Reading a binder one change at a time on a response regulator

The target is a bacterial response regulatory domain-containing protein. Domains of this family are best known as switches in two-component signaling, where they are turned on by phosphorylation.

Target sequence: MPRVLIVDDNLMNLELVSFLLEADGIEVVSVPDAHSALRDIRSFQPELILMDIQLPDIDGLTLTRQLKADPSTRHMAVVAFTAYAMKGDEARMLEAGCDGYIAKPIEIGSFTKTIRNHLAKNRSHT

The binder is a minibinder of 66 residues, built mainly from two helices.

Starting design: SIEEEIRRLKRQVRKLKRLKRKWERRLAKAEDGDDEESEQIKIYLQQMDELLEELREKIKELEAQQ

Predicted structure:
Amino acid sequence: MPRVLIVDDNLMNLELVSFLLEADGIEVVSVPDAHSALRDIRSFQPELILMDIQLPDIDGLTLTRQLKADPSTRHMAVVAFTAYAMKGDEARMLEAGCDGYIAKPIEIGSFTKTIRNHLAKNRSHT
Amino acid sequence: SIEEEIRRLKRQVRKLKRLKRKWERRLAKAEDGDDEESEQIKIYLQQMDELLEELREKIKELEAQQ
């Protein structure tokens, strides 16, 4: 069973993502901030982290750089989860080591397929 | 089994309905006007309705096979 961790301070996003992924047989842990994410990454060992870029405590790109620099977590896929589509945001996400991104608001009909595609891609490159 | 799949889908329908009601209450509490959150909730509620229809159609299809 794939393991996905979502980091987002918006309760609606946590609820929706958890429902969609669990309905598809994906195990989900949801946390509201980077501090909680760092703790739960160790215990849960997610294959994929859906990372809100704008977190209340630590910038999500800063956290992504940290995870990618650490040999114990660099194999985890990090998919940015962002409302911002401003010029340069994609380049910043790639530079930080993000393996992809998903724009907010979520497209319910395709969200799970998108996550499954990232899971499959990560397994072939780990 | 078909019976297990029907039960699973019915649980998903119940969960989605509860989630939808929760978000409808949030929408009702949102202030009028230029609230981007209210517009996002409306978009999601429409998509939840579409998903509910798909789940109910799948349940009906499976029940016909029993």

The first helix lies along a helical stretch of the target running from M12 to A23. In the binder, K15 and L16 rest against the target's F19, L19 sits on E15, and W23 covers M12 and L16 while hydrogen-bonding to E15. K22 and R26 both form salt bridges with E15, and Q12 reaches the backbone of A23. The second helix faces the target's loops as well: I41 touches M12, Y44 nestles among L16, P105 and I106, and Q47 hydrogen-bonds to the backbone of I106 and I108.

Everything here, structures and outcomes alike, is computed; a model scores predicted interfaces, and nothing has been measured. Each trial alters the parent, meaning the best design so far, and a variant becomes the new parent only if it is predicted to bind better.

Trial 1 makes one change on the first helix, L to F at position 19. Next to the parent, this variant is predicted to bind the target about equally well, so the parent stays. The old leucine touches E15; the phenylalanine also reaches the target's L16 and F19. Elsewhere, though, Q12 loses its contact with A23 and W23 its hydrogen bond to E15. Perhaps the larger ring gains locally about what the rest of the interface gives up.

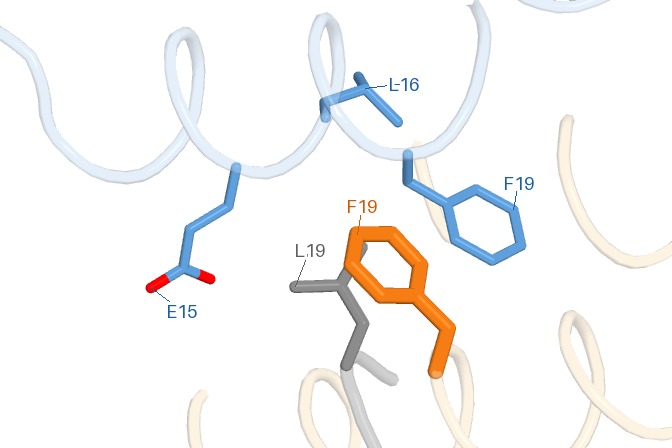
L to F at position 19, with the target's E15, L16 and F19; the old side chain is gray, the new one orange and the target's residues blue. Here and below, any dashes link polar atoms that lie close in one sampled model; the text counts only contacts that most of the models share.

Trial 2 combines K to I at position 15, L to R at position 16 and L to I at position 51. Put simply, the trio is predicted to make this binder stick to the target far less tightly, and the parent stays. Positions 15 and 16 still touch F19, and I51 lies against I108 and G109, where L51 made only slight contact. Q12 loses its hold on A23. One plausible cost is the charged arginine replacing a greasy leucine beside F19, but the trial cannot separate the three changes.

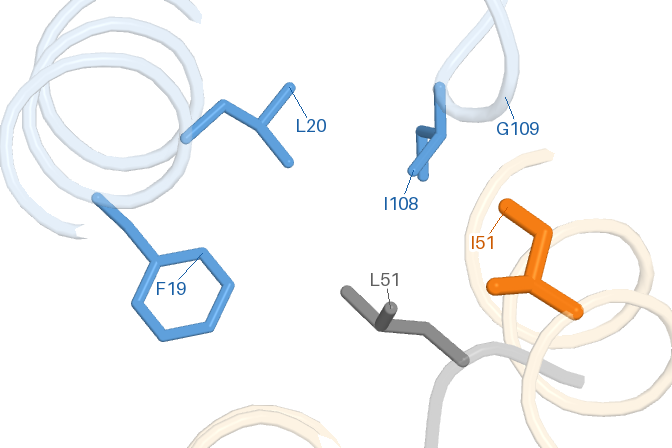
L to I at position 51, with the target's F19, L20, I108 and G109.

Trial 3 changes K to H at position 22, on the first helix. K to H vs. the parent, in predicted binding: advantage to the parent, which stays. K22 lies against the target's E15 and forms a salt bridge with it; H22 hardly reaches that residue. Histidine is shorter and mostly uncharged at neutral pH, so it is probably a poor partner for an acidic side chain.

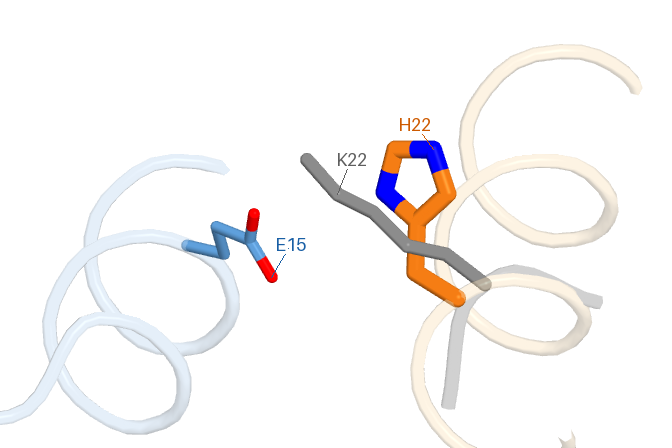
K to H at position 22, with the target's E15.

Trial 4 makes three changes on the first helix: Q to F at position 12, W to H at position 23 and L to I at position 27. Together they are a predicted loss for binding, and the parent stays. F12 covers F19 and A23 but gives up the hydrogen bond to A23's backbone. H23 keeps M12 while losing L16 and the bond to E15, and R26 loses its salt bridge. Position 27 has no steady contact before or after. The lost polar contacts may outweigh the added ring, though no single change can be blamed.

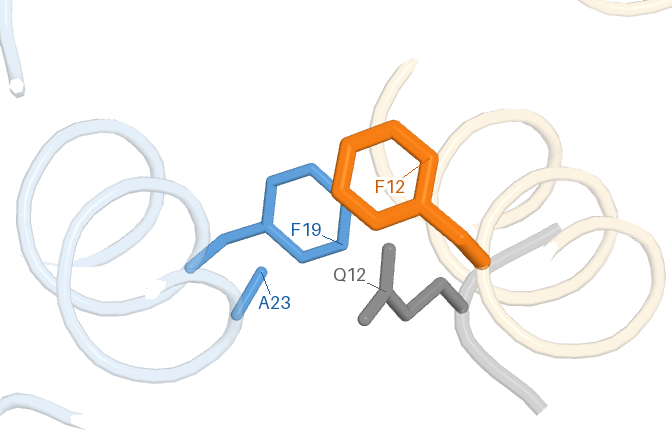
Q to F at position 12, with the target's F19 and A23.

Trial 5 changes L to I at position 16, in the middle of the first helix's contact face. Seemingly, the variant's predicted affinity for the target, compared with the parent's, is far lower, so the parent stays. Both side chains rest against F19, and some neighbors even gain contacts, while Q12 loses its hydrogen bond to A23's backbone. Leucine and isoleucine are equally greasy but branch differently, so shape may matter here; the contacts alone do not explain so large a drop.

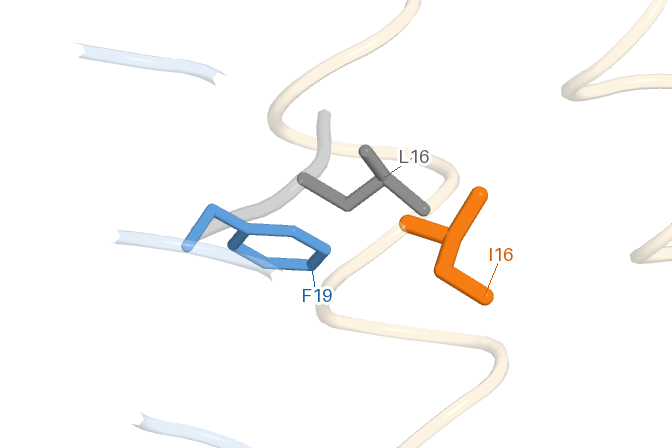
L to I at position 16, with the target's F19.

Trial 6 makes three changes on the second helix: E to D at position 37, I to V at position 41 and M to R at position 48. When they are modeled together, the complex with the target is strongly destabilized, and the parent stays. D37 grazes M12 as E37 did, and V41 still covers M12. R48 keeps a faint touch on I108 but loses the one on L16. A charge placed near those greasy residues is a reasonable suspect, but the three changes are not separated.

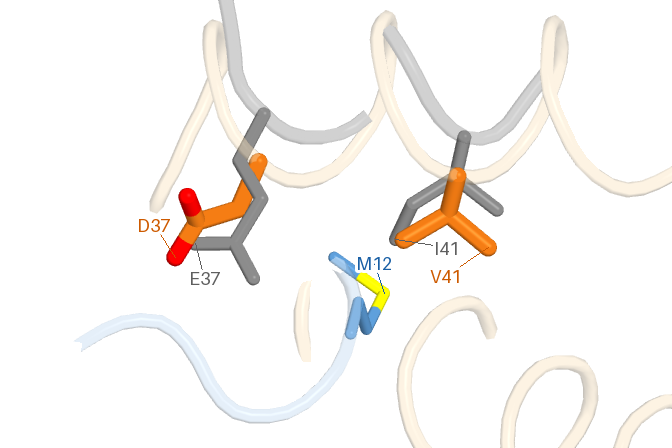
I to V at position 41 and E to D at position 37, with the target's M12.

Trial 7 changes Y to K at position 44, on the second helix. Next to the parent, the variant is predicted to bind the target far worse, and the parent stays. Y44 fills a space between L16, P105 and I106 and hydrogen-bonds to I106's backbone. K44 keeps that hydrogen bond but none of the packing. The likely reason is the loss of a broad aromatic surface from a greasy pocket.

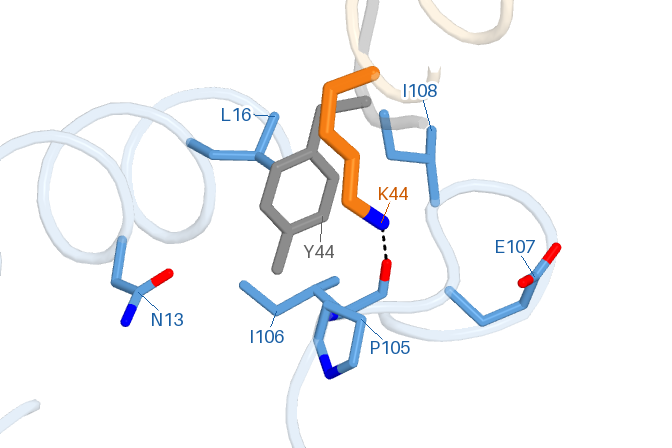
Y to K at position 44, with the target's N13, L16, P105, I106, E107 and I108.

Trial 8 returns to position 16, this time with L to M. Put simply, the change is predicted to make this binder stick to the target less tightly, and the parent stays. M16 still touches F19, and L19 now touches it too. Nothing in these contacts accounts for the loss. Methionine is longer and more flexible than leucine, which may suit this spot less well.

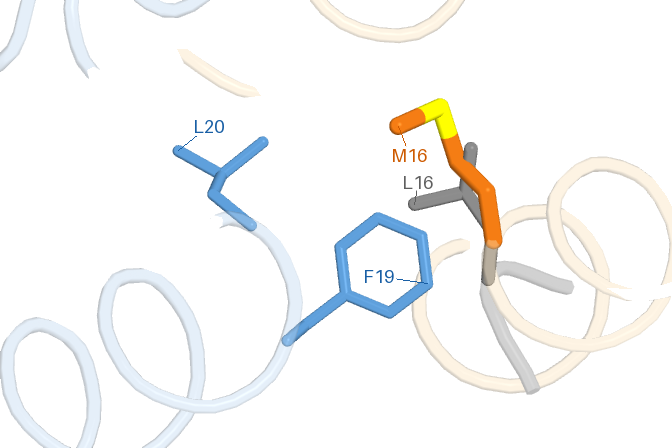
L to M at position 16, with the target's F19 and L20.

Trial 9 changes L to V at position 51, on the second helix. L to V vs. the parent, in predicted binding: advantage to the parent, which stays. L51 brushes F19, L20 and I108, whereas V51 settles on I108 alone. Meanwhile L19 and K22 lose their contacts with E15. The smaller side chain probably spans less of the surface.

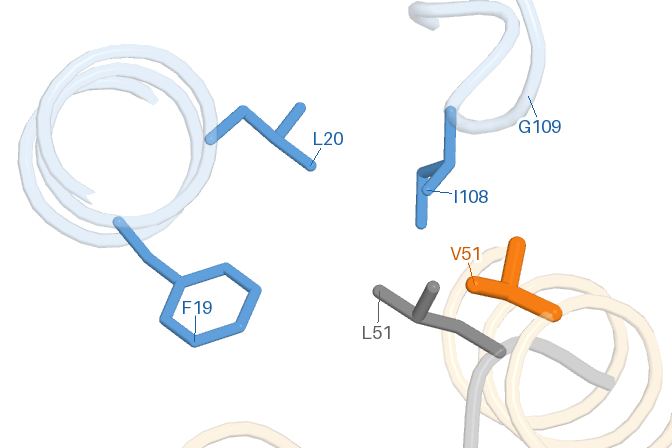
L to V at position 51, with the target's F19, L20, I108 and G109.

Trial 10 changes W to K at position 23, on the first helix. It is a large predicted loss for binding, and the parent stays. W23 covers M12 and L16 and hydrogen-bonds to E15. For K23 the model finds no placement it trusts, so new contacts cannot be read. Swapping a broad ring for a charged chain beside two greasy residues is a likely cause.

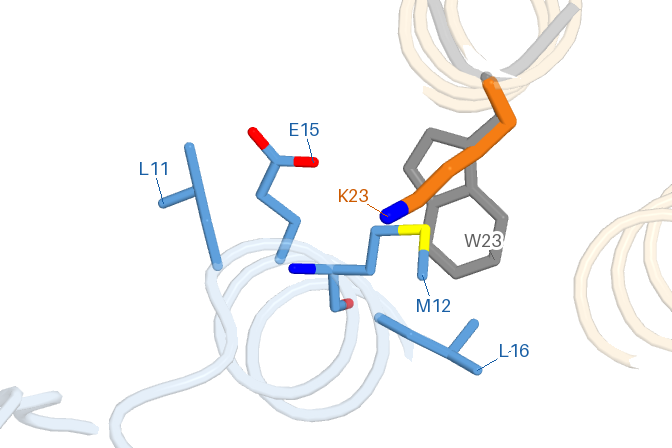
W to K at position 23, with the variant laid onto the earlier design's pose and the target's L11, M12, E15 and L16.

Trial 11 tries W to L at the same position, 23. Seemingly, the variant's predicted affinity for the target, compared with the parent's, is about the same, so the parent stays. L23 keeps M12 but loses L16 and the hydrogen bond to E15, while Y44 gains a hydrogen bond to N13. A greasy side chain, even a smaller one, seems to be enough here.

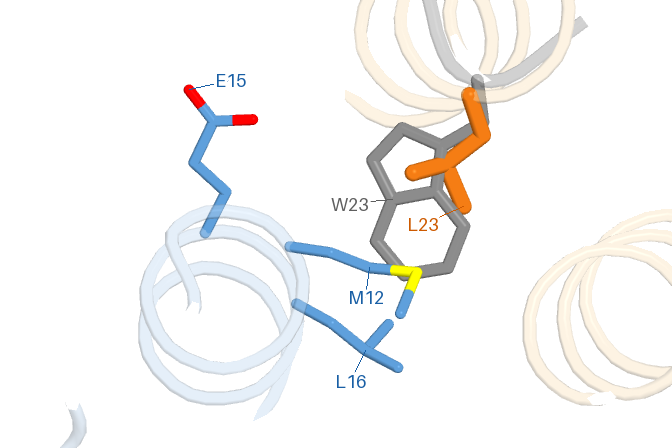
W to L at position 23, with the target's M12, E15 and L16.

Trial 12 makes three changes on the second helix: E to Y at position 37, I to F at position 41 and Y to F at position 44. When they are modeled together, the complex with the target is strongly destabilized, and the parent stays. Y37 only skims N10, F41 still covers M12, and F44 keeps its packing but loses the hydrogen bond to I106's backbone. Extra bulk at 37 and 41 may crowd the interface, but the contacts do not settle which change does the harm.

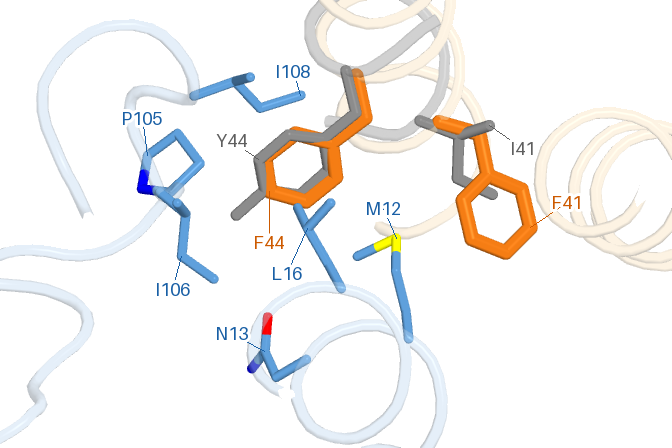
Y to F at position 44 and I to F at position 41, with the target's M12, N13, L16, P105, I106 and I108.

Trial 13 changes W to F at position 23. Next to the parent, the variant is predicted to bind the target better, and it becomes the new parent. F23 keeps M12 but gives up L16 and the hydrogen bond to E15, while L19 picks up F19. By count of contacts this does not look like a gain. Perhaps a smaller aromatic ring simply fits this greasy patch more comfortably.

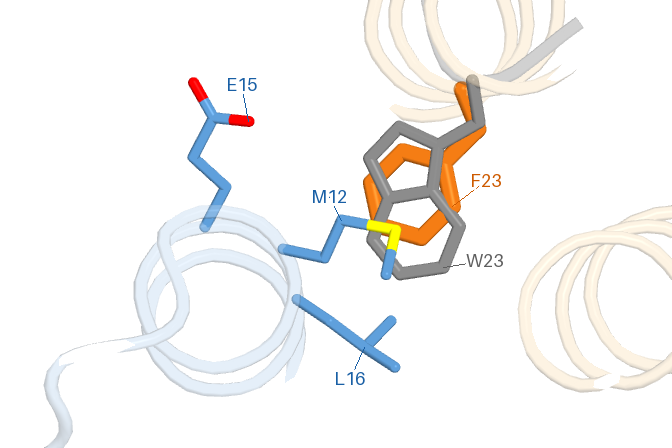
W to F at position 23, with the target's M12, E15 and L16.

Trial 14 changes Y to F at position 44, now with F23 in place. Put simply, the change is predicted to make this binder stick to the target about as before, so the parent stays. F44 still sits among L16, P105 and I106 without the hydrogen bond to I106's backbone, and Q47 loses its own bond there. The ring seems to matter more than the hydroxyl.

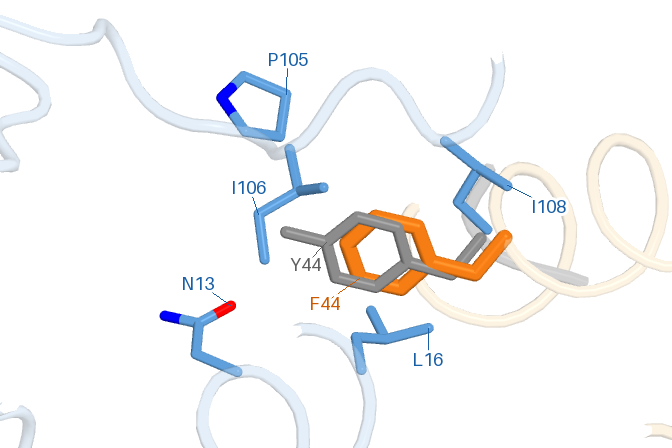
Y to F at position 44, with the target's N13, L16, P105, I106 and I108.

Trial 15 combines K to R at position 15, L to I at position 19 and Q to M at position 40. The trio vs. the parent, in predicted binding: advantage to the variant, which becomes the new parent. R15 still lies along F19 and adds a salt bridge with E22. I19 holds the same three residues as L19, and M40 adds K104 to P105. Q12 gives up A23 for F19. The new charge pairing may help, but credit cannot be divided among the three.

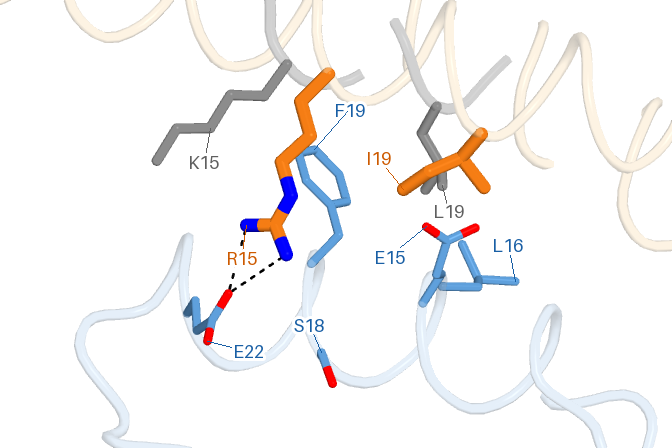
L to I at position 19 and K to R at position 15, with the target's E15, L16, S18, F19 and E22.

Trial 16 makes three changes on the first helix: Q to Y at position 12, R to Q at position 15 and L to T at position 16. Together they are a large predicted loss for binding, and the parent stays. Y12 reaches both F19 and A23, but Q15 has no salt bridge with E22 and T16 scarcely meets F19. Losing a charge and a greasy side chain at once is a plausible cause, though their shares are unknown.

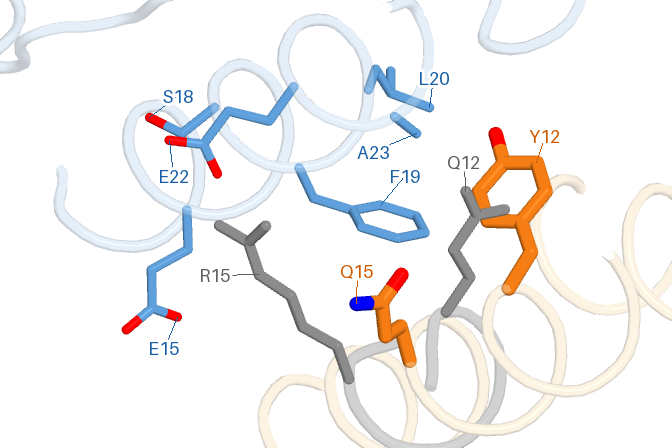
Q to Y at position 12 and R to Q at position 15, with the target's E15, S18, F19, L20, E22 and A23.

Trial 17 changes R to P at position 15. Seemingly, the variant's predicted affinity for the target, compared with the parent's, is lower, so the parent stays. P15 still touches F19, and Q12 regains A23, but the salt bridge with E22 is gone. Proline carries no charge to replace it, and it is also a poor fit within a helix.

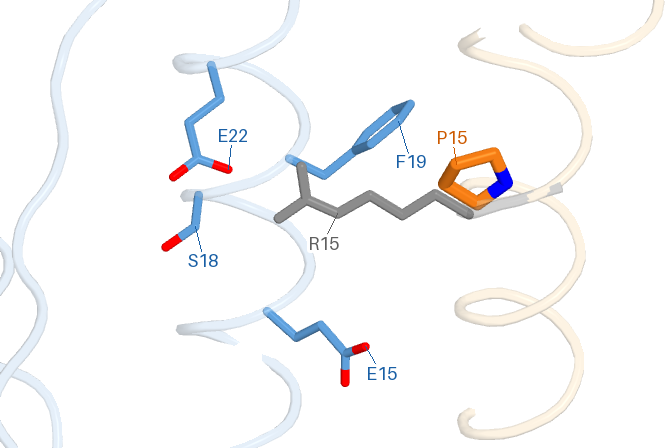
R to P at position 15, with the target's E15, S18, F19 and E22.

The best design overall is therefore the one from trial 15, carrying R15, I19, F23 and M40. It is predicted to bind far better than the starting design.

Final design: SIEEEIRRLKRQVRRLKRIKRKFERRLAKAEDGDDEESEMIKIYLQQMDELLEELREKIKELEAQQ

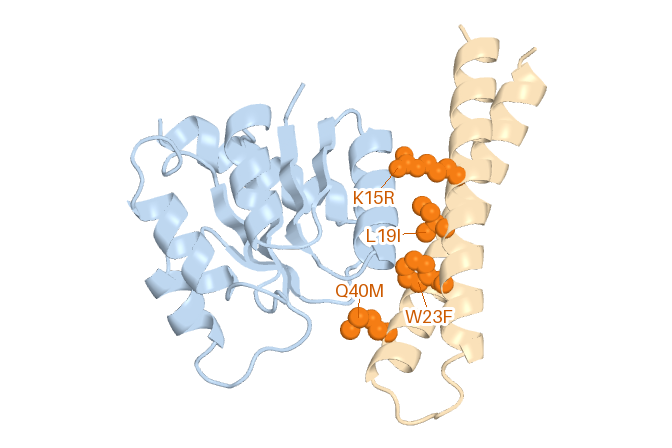
The whole final complex, with the target pale blue, the binder pale orange and the side chains that differ from the start as orange spheres.

What does this target want from a binder? The predictions favor a greasy first-helix face over M12, L16 and F19, edged with positive charge. Position 16 wants leucine: isoleucine and methionine both do worse alone, and the mixes that put arginine or threonine there also fail. Position 23 wants a greasy side chain, with phenylalanine ahead of tryptophan and leucine, and lysine far behind. Position 19 is more forgiving, since phenylalanine is neutral and isoleucine sits within a winning trio.

The target's acidic residues reward positive partners. Lysine at 22 pairs with E15, and histidine is a poor substitute. Arginine at 15 can pair with E22; proline there costs binding, while the benefit of arginine over lysine is only suggested, because it arrives with other changes.

On the second helix, position 44 wants an aromatic ring against L16, P105 and I106; tyrosine and phenylalanine are about equal once F23 is in place, and lysine fails badly. Leucine at 51 is favored over valine. Glutamine at 47 holds the backbone of I106 and I108 in the final model, but it is never tested, and methionine at 40 is promising but not isolated.

What to avoid, then, is charge in the greasy patches at 23 and 44, loss of the positive charge at 22, and the assumption that similar side chains are interchangeable at 16. Contact lists are a guide, not a verdict: several variants here keep or gain contacts and are still predicted to bind worse.